# Antibody Fv design against a bacterial RNA-binding S4 domain-containing protein

The target is an RNA-binding S4 domain-containing protein from bacteria.

Target sequence: MMDIPIRDEVIRLGQFLKLANLIDSGSEAKAVIADGSVQVNGEVETRRGRQLRVDDVVTVGGQSARVIAE

Starting Fv, numbered sequentially along each chain: VH: EVQLVESGGGLVKPGGSLRLSCAASGFTYSGTPSHWVRQTPEKRLEWVATIGPTDGSQYFPDSVKGRFTISRDNAKNSLYLQMNSLRAEDTAVYYCARRYYRKYYGGPDPMFVWGQGTTVTVSS VL: DIVMTQTPLSLSVTPGQPASISCKSSQRPPYKIFSRMLNWYLQKPGQSPQLLIYYVSNRASGVPDRFSGSGSGTDFTLKISRVEAEDVGVYYCMQHLKFQLTFGGGTKVEIK

Nothing here is measured in a lab: all structures and outcomes are computed predictions.

## 1. Heavy Pro108→Asn

The swap heavy Pro108→Asn leaves computed binding about level with the starting design, which remains the current lead. In CDR-H3, the proline rests against target Gln39 and Thr59. Asparagine adds a hydrogen bond to target Gln39 but gives up Thr59, while light Arg36 stops packing against target Gln63. The gain and losses may cancel.

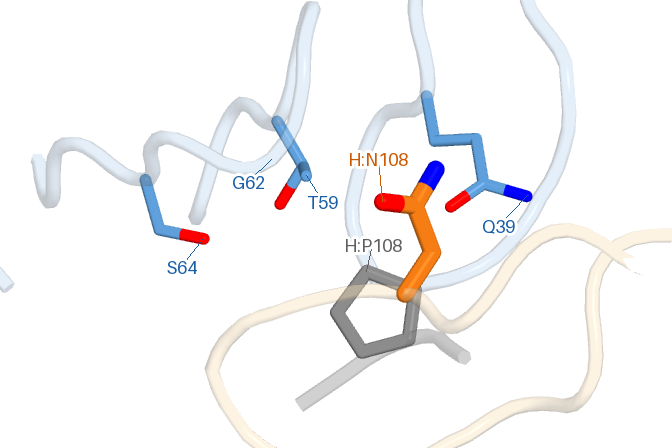
Heavy Pro108→Asn, with the old side chain in gray, the new one in orange and target residues, including Gln39 and Thr59, in blue. In every panel, a dashed line is a polar contact in that particular model; the discussion ignores those that don't recur across predictions.

## 2. Light Lys98→Tyr

Light Lys98→Tyr is predicted to be harmless but no help, and is not kept. This CDR-L3 lysine only grazes target Asp35, whereas tyrosine lies against Ala31 in the same target helix. That small hydrophobic contact apparently adds little.

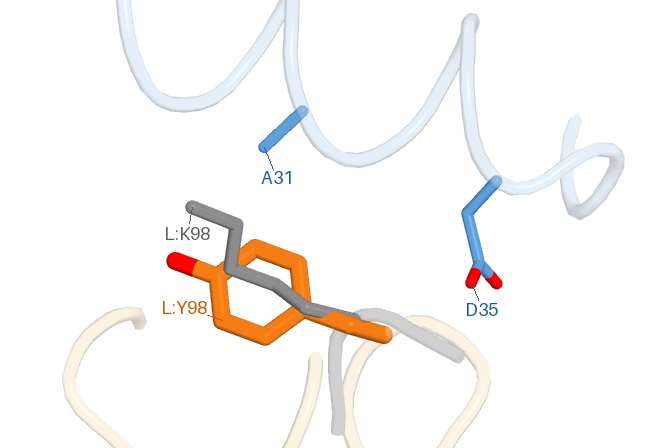
Light Lys98→Tyr beside target Ala31 and Asp35.

## 3. Heavy Tyr104→Phe

With heavy Tyr104→Phe, the predicted effect is neutral and the current lead stands. The CDR-H3 tyrosine has no consistent contact with the target, which may be why its hydroxyl seems dispensable. The candidate's placement is uncertain, so the phenylalanine's contacts are unknown.

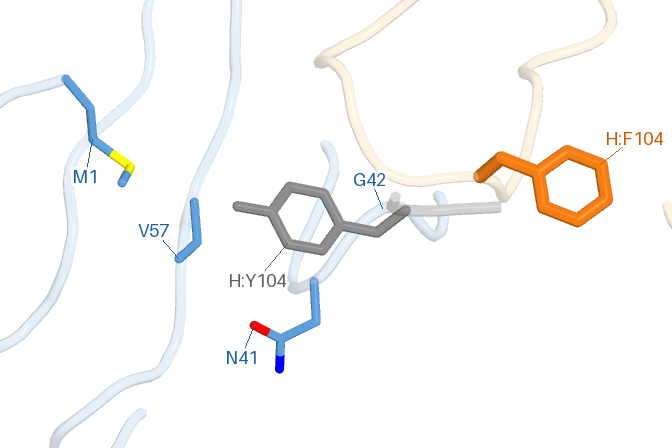
Heavy Tyr104→Phe with target Asn41, Gly42 and Val57.

## 4. Light Tyr31→His and light Phe99→Ile

The candidate carrying light Tyr31→His and light Phe99→Ile is predicted to bind worse and is dropped. In the current lead, both rings cover the target helix. Light Tyr31 in CDR-L1 lies over target Ser27, Glu28 and Ala31. Light Phe99 in CDR-L3 meets target Ala34 and Asp35, and its backbone hydrogen-bonds to the latter.

Smaller side chains may cover the helix less well, but the candidate has no reliable modelled arrangement, and neither swap can be blamed alone.

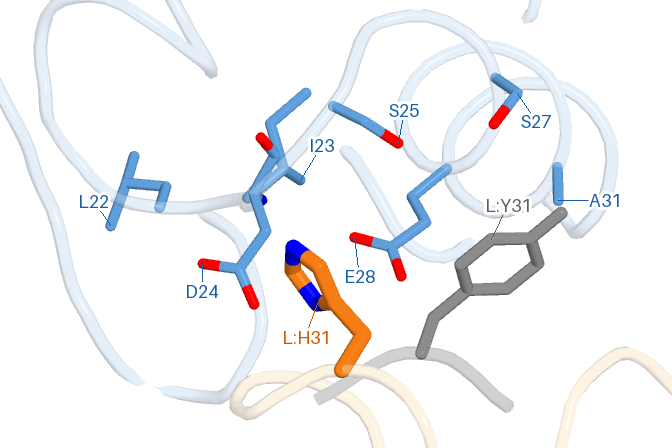
Light Tyr31→His near target Ser27, Glu28 and Ala31.

## 5. Light Ile33→Thr

Computed binding goes up with light Ile33→Thr, and this candidate becomes the current lead. The CDR-L1 isoleucine touches target Glu28, Val32 and Val60, with a hydrogen bond from its backbone to Glu28. Threonine retains that bond and the contact with target Val32, loses Val60, and adds a side-chain hydrogen bond to Glu28. Next door, light Lys32 gains a hydrogen bond to the backbone of target Asn21.

A hydroxyl able to pair with the carboxylate probably suits this spot better than extra hydrocarbon.

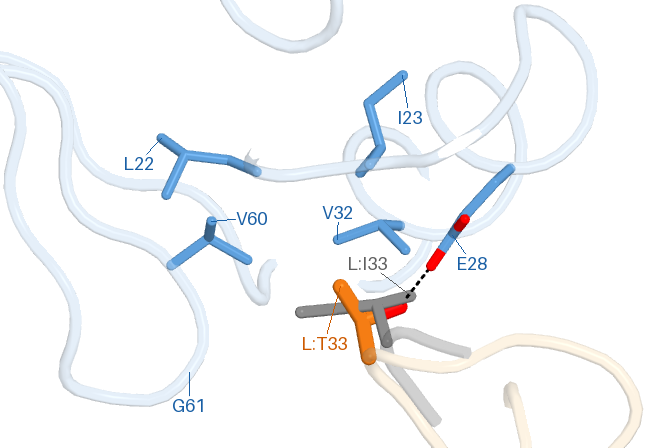
Light Ile33→Thr among target Glu28, Val32 and Val60.

## 6. Heavy Gly31→Ala, heavy Lys103→Pro and light Tyr55→Ile

Together, heavy Gly31→Ala, heavy Lys103→Pro and light Tyr55→Ile are predicted to be harmful, and none is carried forward. Beforehand, heavy Gly31 in CDR-H1 skims target Gly36, Val44 and Thr46, and heavy Lys103 in CDR-H3 leans on target Gly42. Light Tyr55 in CDR-L2 lies across target Gly61 and Gly62.

The new contacts cannot be assigned with confidence. Proline could distort CDR-H3, or a branched isoleucine could fit the exposed glycine backbone less well than a flat ring.

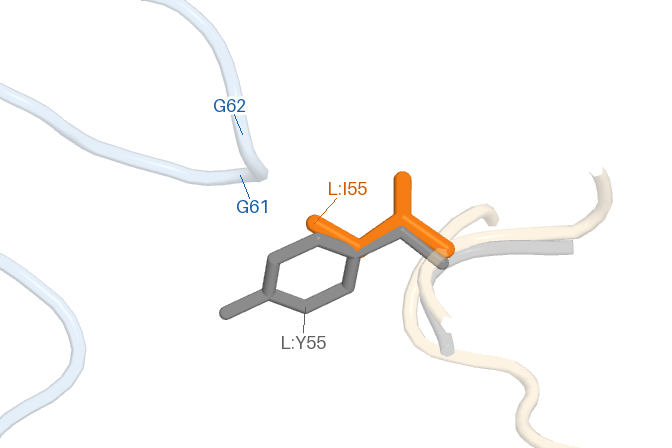
Light Tyr55→Ile next to target Gly61 and Gly62.

## 7. Light Arg36→Leu and light Tyr55→Met

With light Arg36→Leu and light Tyr55→Met, the Fv is expected to be a weaker binder, so the current lead stays. Light Arg36 in CDR-L1 hydrogen-bonds to target Gln63 and the backbone of target Gly61, while light Tyr55 covers the same glycine loop.

Leucine's side chain cannot make those bonds, and methionine has no aromatic face. Either loss could matter, though the modelled complex is too uncertain to show what happens.

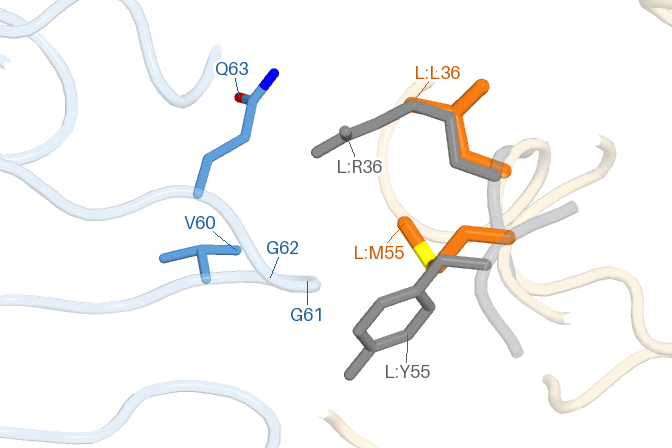
Light Arg36→Leu and light Tyr55→Met around target Val60, Gly61, Gly62 and Gln63.

## 8. Heavy Arg99→Tyr and light Tyr31→Val

Heavy Arg99→Tyr with light Tyr31→Val sends computed binding sharply down, and the pair is discarded. Heavy Arg99 in CDR-H3 forms a salt bridge with target Asp35 and hydrogen-bonds to that residue's backbone and to target Ser37. Tyrosine lacks the charge to reproduce this network, and valine at light position 31 removes the ring from the target helix. Both are plausible causes, but no dependable structure emerges and the swaps are not tested separately.

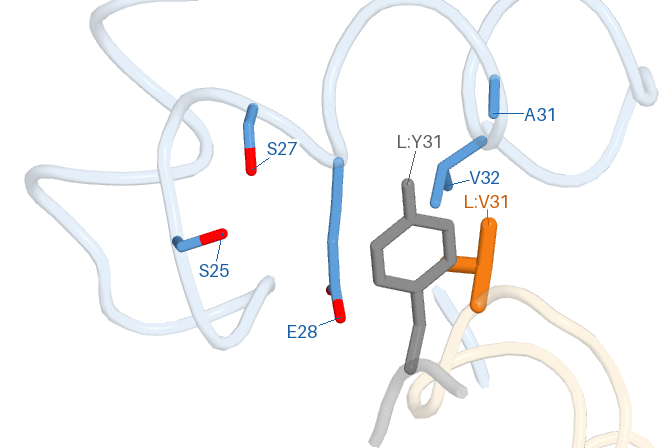
Light Tyr31→Val alongside target Ser27, Glu28 and Ala31.

## 9. Heavy Ser30→Thr and heavy Pro108→Val

The predicted effect of heavy Ser30→Thr plus heavy Pro108→Val is positive, and both join the current lead. In CDR-H1, the serine has no persistent target contact, while threonine just reaches target Val44. Heavy Val108 stays against target Gln39 and exchanges target Thr59 for Gly42.

Valine may fit this patch better or relax the backbone constraint of proline. Simply removing proline seems insufficient, since asparagine is neutral in candidate 1, and the threonine may share the credit.

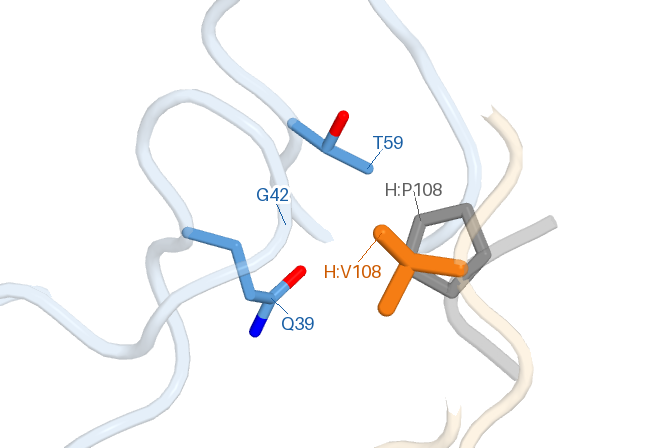
Heavy Pro108→Val with target Gln39, Gly42 and Thr59.

## 10. Heavy Thr54→Val, heavy Tyr101→Ile and light Phe34→His

Combining heavy Thr54→Val, heavy Tyr101→Ile and light Phe34→His gives a candidate predicted to bind far worse, which is set aside. Heavy Thr54 in CDR-H2 only brushes target Thr46. The rings are more engaged: heavy Tyr101 in CDR-H3 sits on target Gln39 and Val44, and light Phe34 in CDR-L1 on target Ala31 and Asp35.

Disrupting that packing is a likely explanation, although the candidate cannot be placed reliably and each swap's share is unknown.

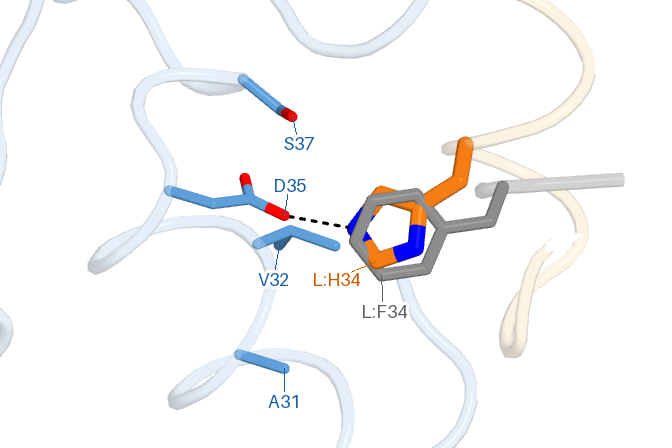
Light Phe34→His near target Ala31, Val32 and Asp35.

## 11. Heavy Lys103→Tyr, light Tyr31→Thr and light Lys98→Arg

Heavy Lys103→Tyr, light Tyr31→Thr and light Lys98→Arg have a strongly negative predicted effect and are not adopted. In the current lead, heavy Lys103 hydrogen-bonds to the backbone of target Asn41 and touches Gly42. Light Tyr31 covers the target helix, where light Lys98 also meets target Ala31.

The replacements' contacts are unresolved. Every candidate that replaces light Tyr31 has lower computed binding, which suggests its ring matters, but other swaps always accompany it. The same pattern and caveat apply to heavy Lys103.

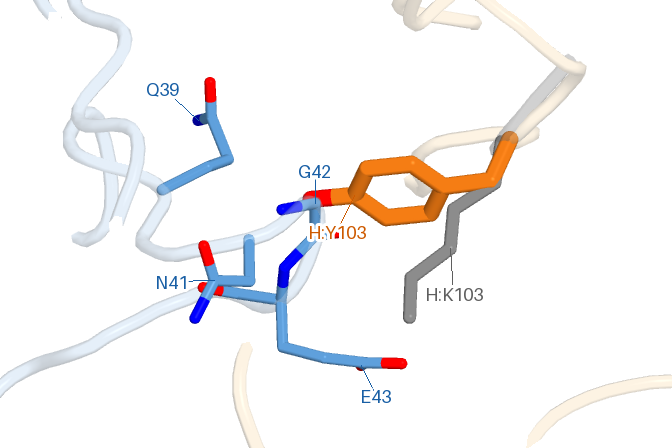
Heavy Lys103→Tyr, with the candidate overlaid on the earlier design's pose, near target Asn41, Gly42 and Glu43.

## 12. Heavy Gly31→Lys

On its own, heavy Gly31→Lys leaves computed binding essentially unchanged, and the current lead holds. Glycine's faint contacts with target Gly36, Val44 and Thr46 give way to lysine packing against target Val44. There seems to be room for a long side chain, with little reward for this contact alone.

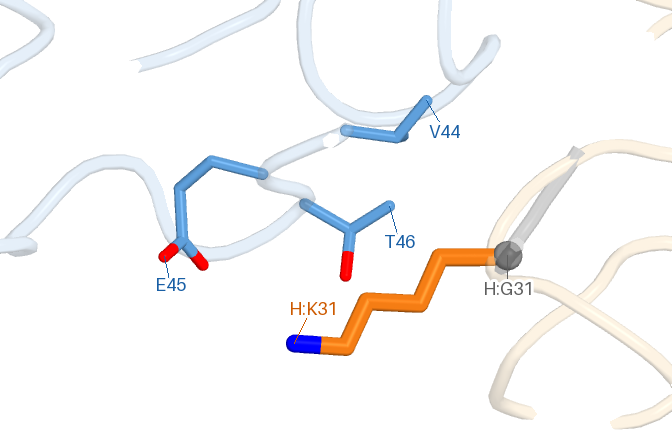
Heavy Gly31→Lys beside target Val44, Glu45 and Thr46.

## 13. Heavy Tyr29→Leu and light His96→Arg

The candidate with heavy Tyr29→Leu and light His96→Arg is predicted to bind about as well as the current lead and does not replace it. Neither residue at heavy position 29 steadily engages the target. In CDR-L3, light His96 hydrogen-bonds to target Asp35, whereas arginine forms a salt bridge there and a hydrogen bond to target Ser37. Light Thr33 gains packing against target Glu28, and light Lys98 loses target Ala31.

The charge pairing looks favorable, so the contacts do not readily explain the flat result.

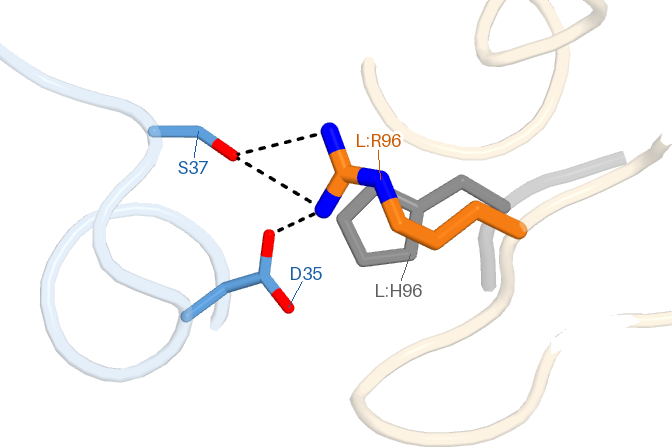
Light His96→Arg with target Asp35 and Ser37.

## 14. Heavy Gly31→Lys, light Met37→Phe and light His96→Arg

With heavy Gly31→Lys, light Met37→Phe and light His96→Arg, the candidate is expected to be a stronger binder and takes over as the current lead. Heavy Lys31 lies against target Val44 and Thr46, which glycine hardly reaches. In CDR-L1, light Phe37 presses on target Ser37, where methionine only grazes Ser37 and Val32. Light Arg96 again replaces histidine's hydrogen bond with a salt bridge to target Asp35 and a bond to Ser37.

Elsewhere, heavy Lys103 loses its bond to target Asn41, light Lys98 leaves target Ala31, and light Phe99 loses its backbone bond to target Asp35. Given candidates 12 and 13, the phenylalanine may supply the gain, but it is never tried alone and the swaps may work jointly.

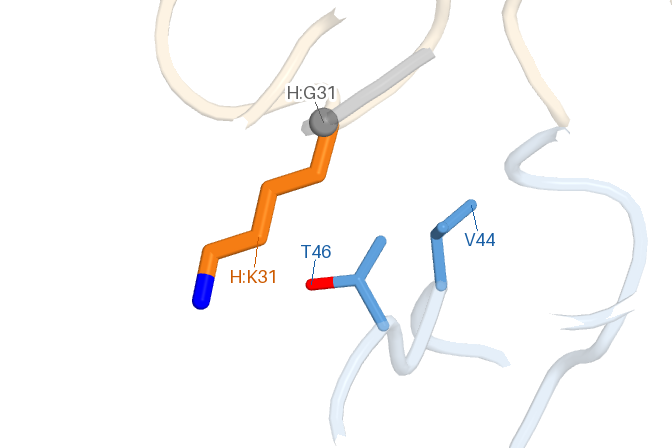
Heavy Gly31→Lys next to target Val44 and Thr46.

## 15. Light Lys98→Pro

Light Lys98→Pro is predicted to be helpful and enters the current lead. Both residues make only glancing contact with target Asp35, so direct contact does not explain the gain. Neighboring light Phe99 recovers its backbone bond to target Asp35, light Phe37 reaches target Gly61, and heavy Thr32 meets target Gly36, while light Phe34 loses target Ala31. Proline may hold CDR-L3 in a shape that seats the surrounding residues better.

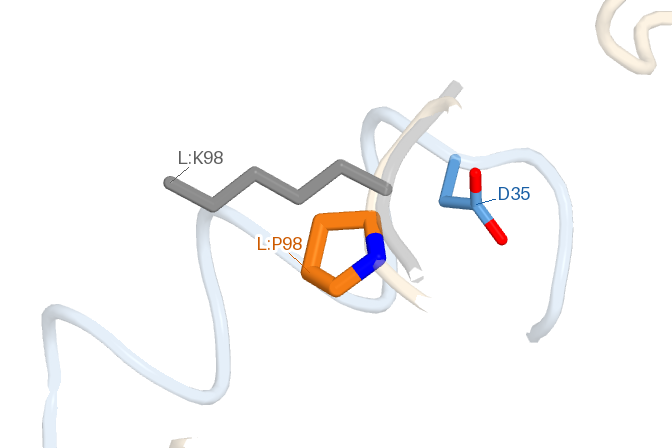
Light Lys98→Pro beside target Asp35.

## The resulting design

Candidate 15 is the best overall and is predicted to bind far better than the start, with a confidently modelled interface. It carries heavy Ser30→Thr, Gly31→Lys and Pro108→Val, and light Ile33→Thr, Met37→Phe, His96→Arg and Lys98→Pro.

Final sequence: VH: EVQLVESGGGLVKPGGSLRLSCAASGFTYTKTPSHWVRQTPEKRLEWVATIGPTDGSQYFPDSVKGRFTISRDNAKNSLYLQMNSLRAEDTAVYYCARRYYRKYYGGVDPMFVWGQGTTVTVSS VL: DIVMTQTPLSLSVTPGQPASISCKSSQRPPYKTFSRFLNWYLQKPGQSPQLLIYYVSNRASGVPDRFSGSGSGTDFTLKISRVEAEDVGVYYCMQRLPFQLTFGGGTKVEIK

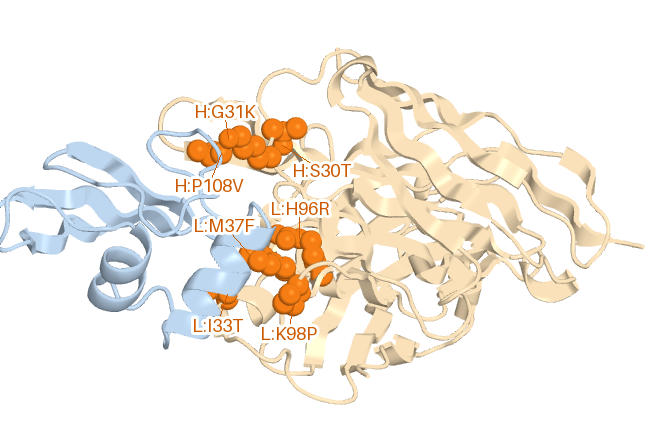
The whole final complex, with the target in pale blue, the binder in pale orange and side chains that differ from the start as orange spheres.

## What the predictions favor

The predictions favor positive charges and hydrogen-bond donors opposite the target's acidic residues. Heavy Arg99 and light Arg96 converge on target Asp35, light Lys32 pairs with target Asp24, and heavy Lys103 with target Glu43. A small hydroxyl side chain at light position 33 suits target Glu28, a preference supported by an isolated swap.

Around these polar contacts, the favored design uses aromatic rings. Light Tyr31, Phe34 and Phe99 cover the target helix, light Phe37 and Tyr55 meet target Ser37 and the Gly61–Gly62 loop, and heavy Tyr101 lies over target Gln39 and Val44. Light Arg36 adds a hydrogen bond to that glycine loop. Proline is favored at light position 98, probably for loop shape, while heavy Thr30, Lys31 and Val108 and light Phe37 and Arg96 have support only in combinations.

The predictions argue against replacing the established rings with smaller or nonaromatic side chains, or removing the charged donors at heavy positions 99 and 103 and light position 36. These warnings all come from grouped swaps, so the cost at any single position remains uncertain.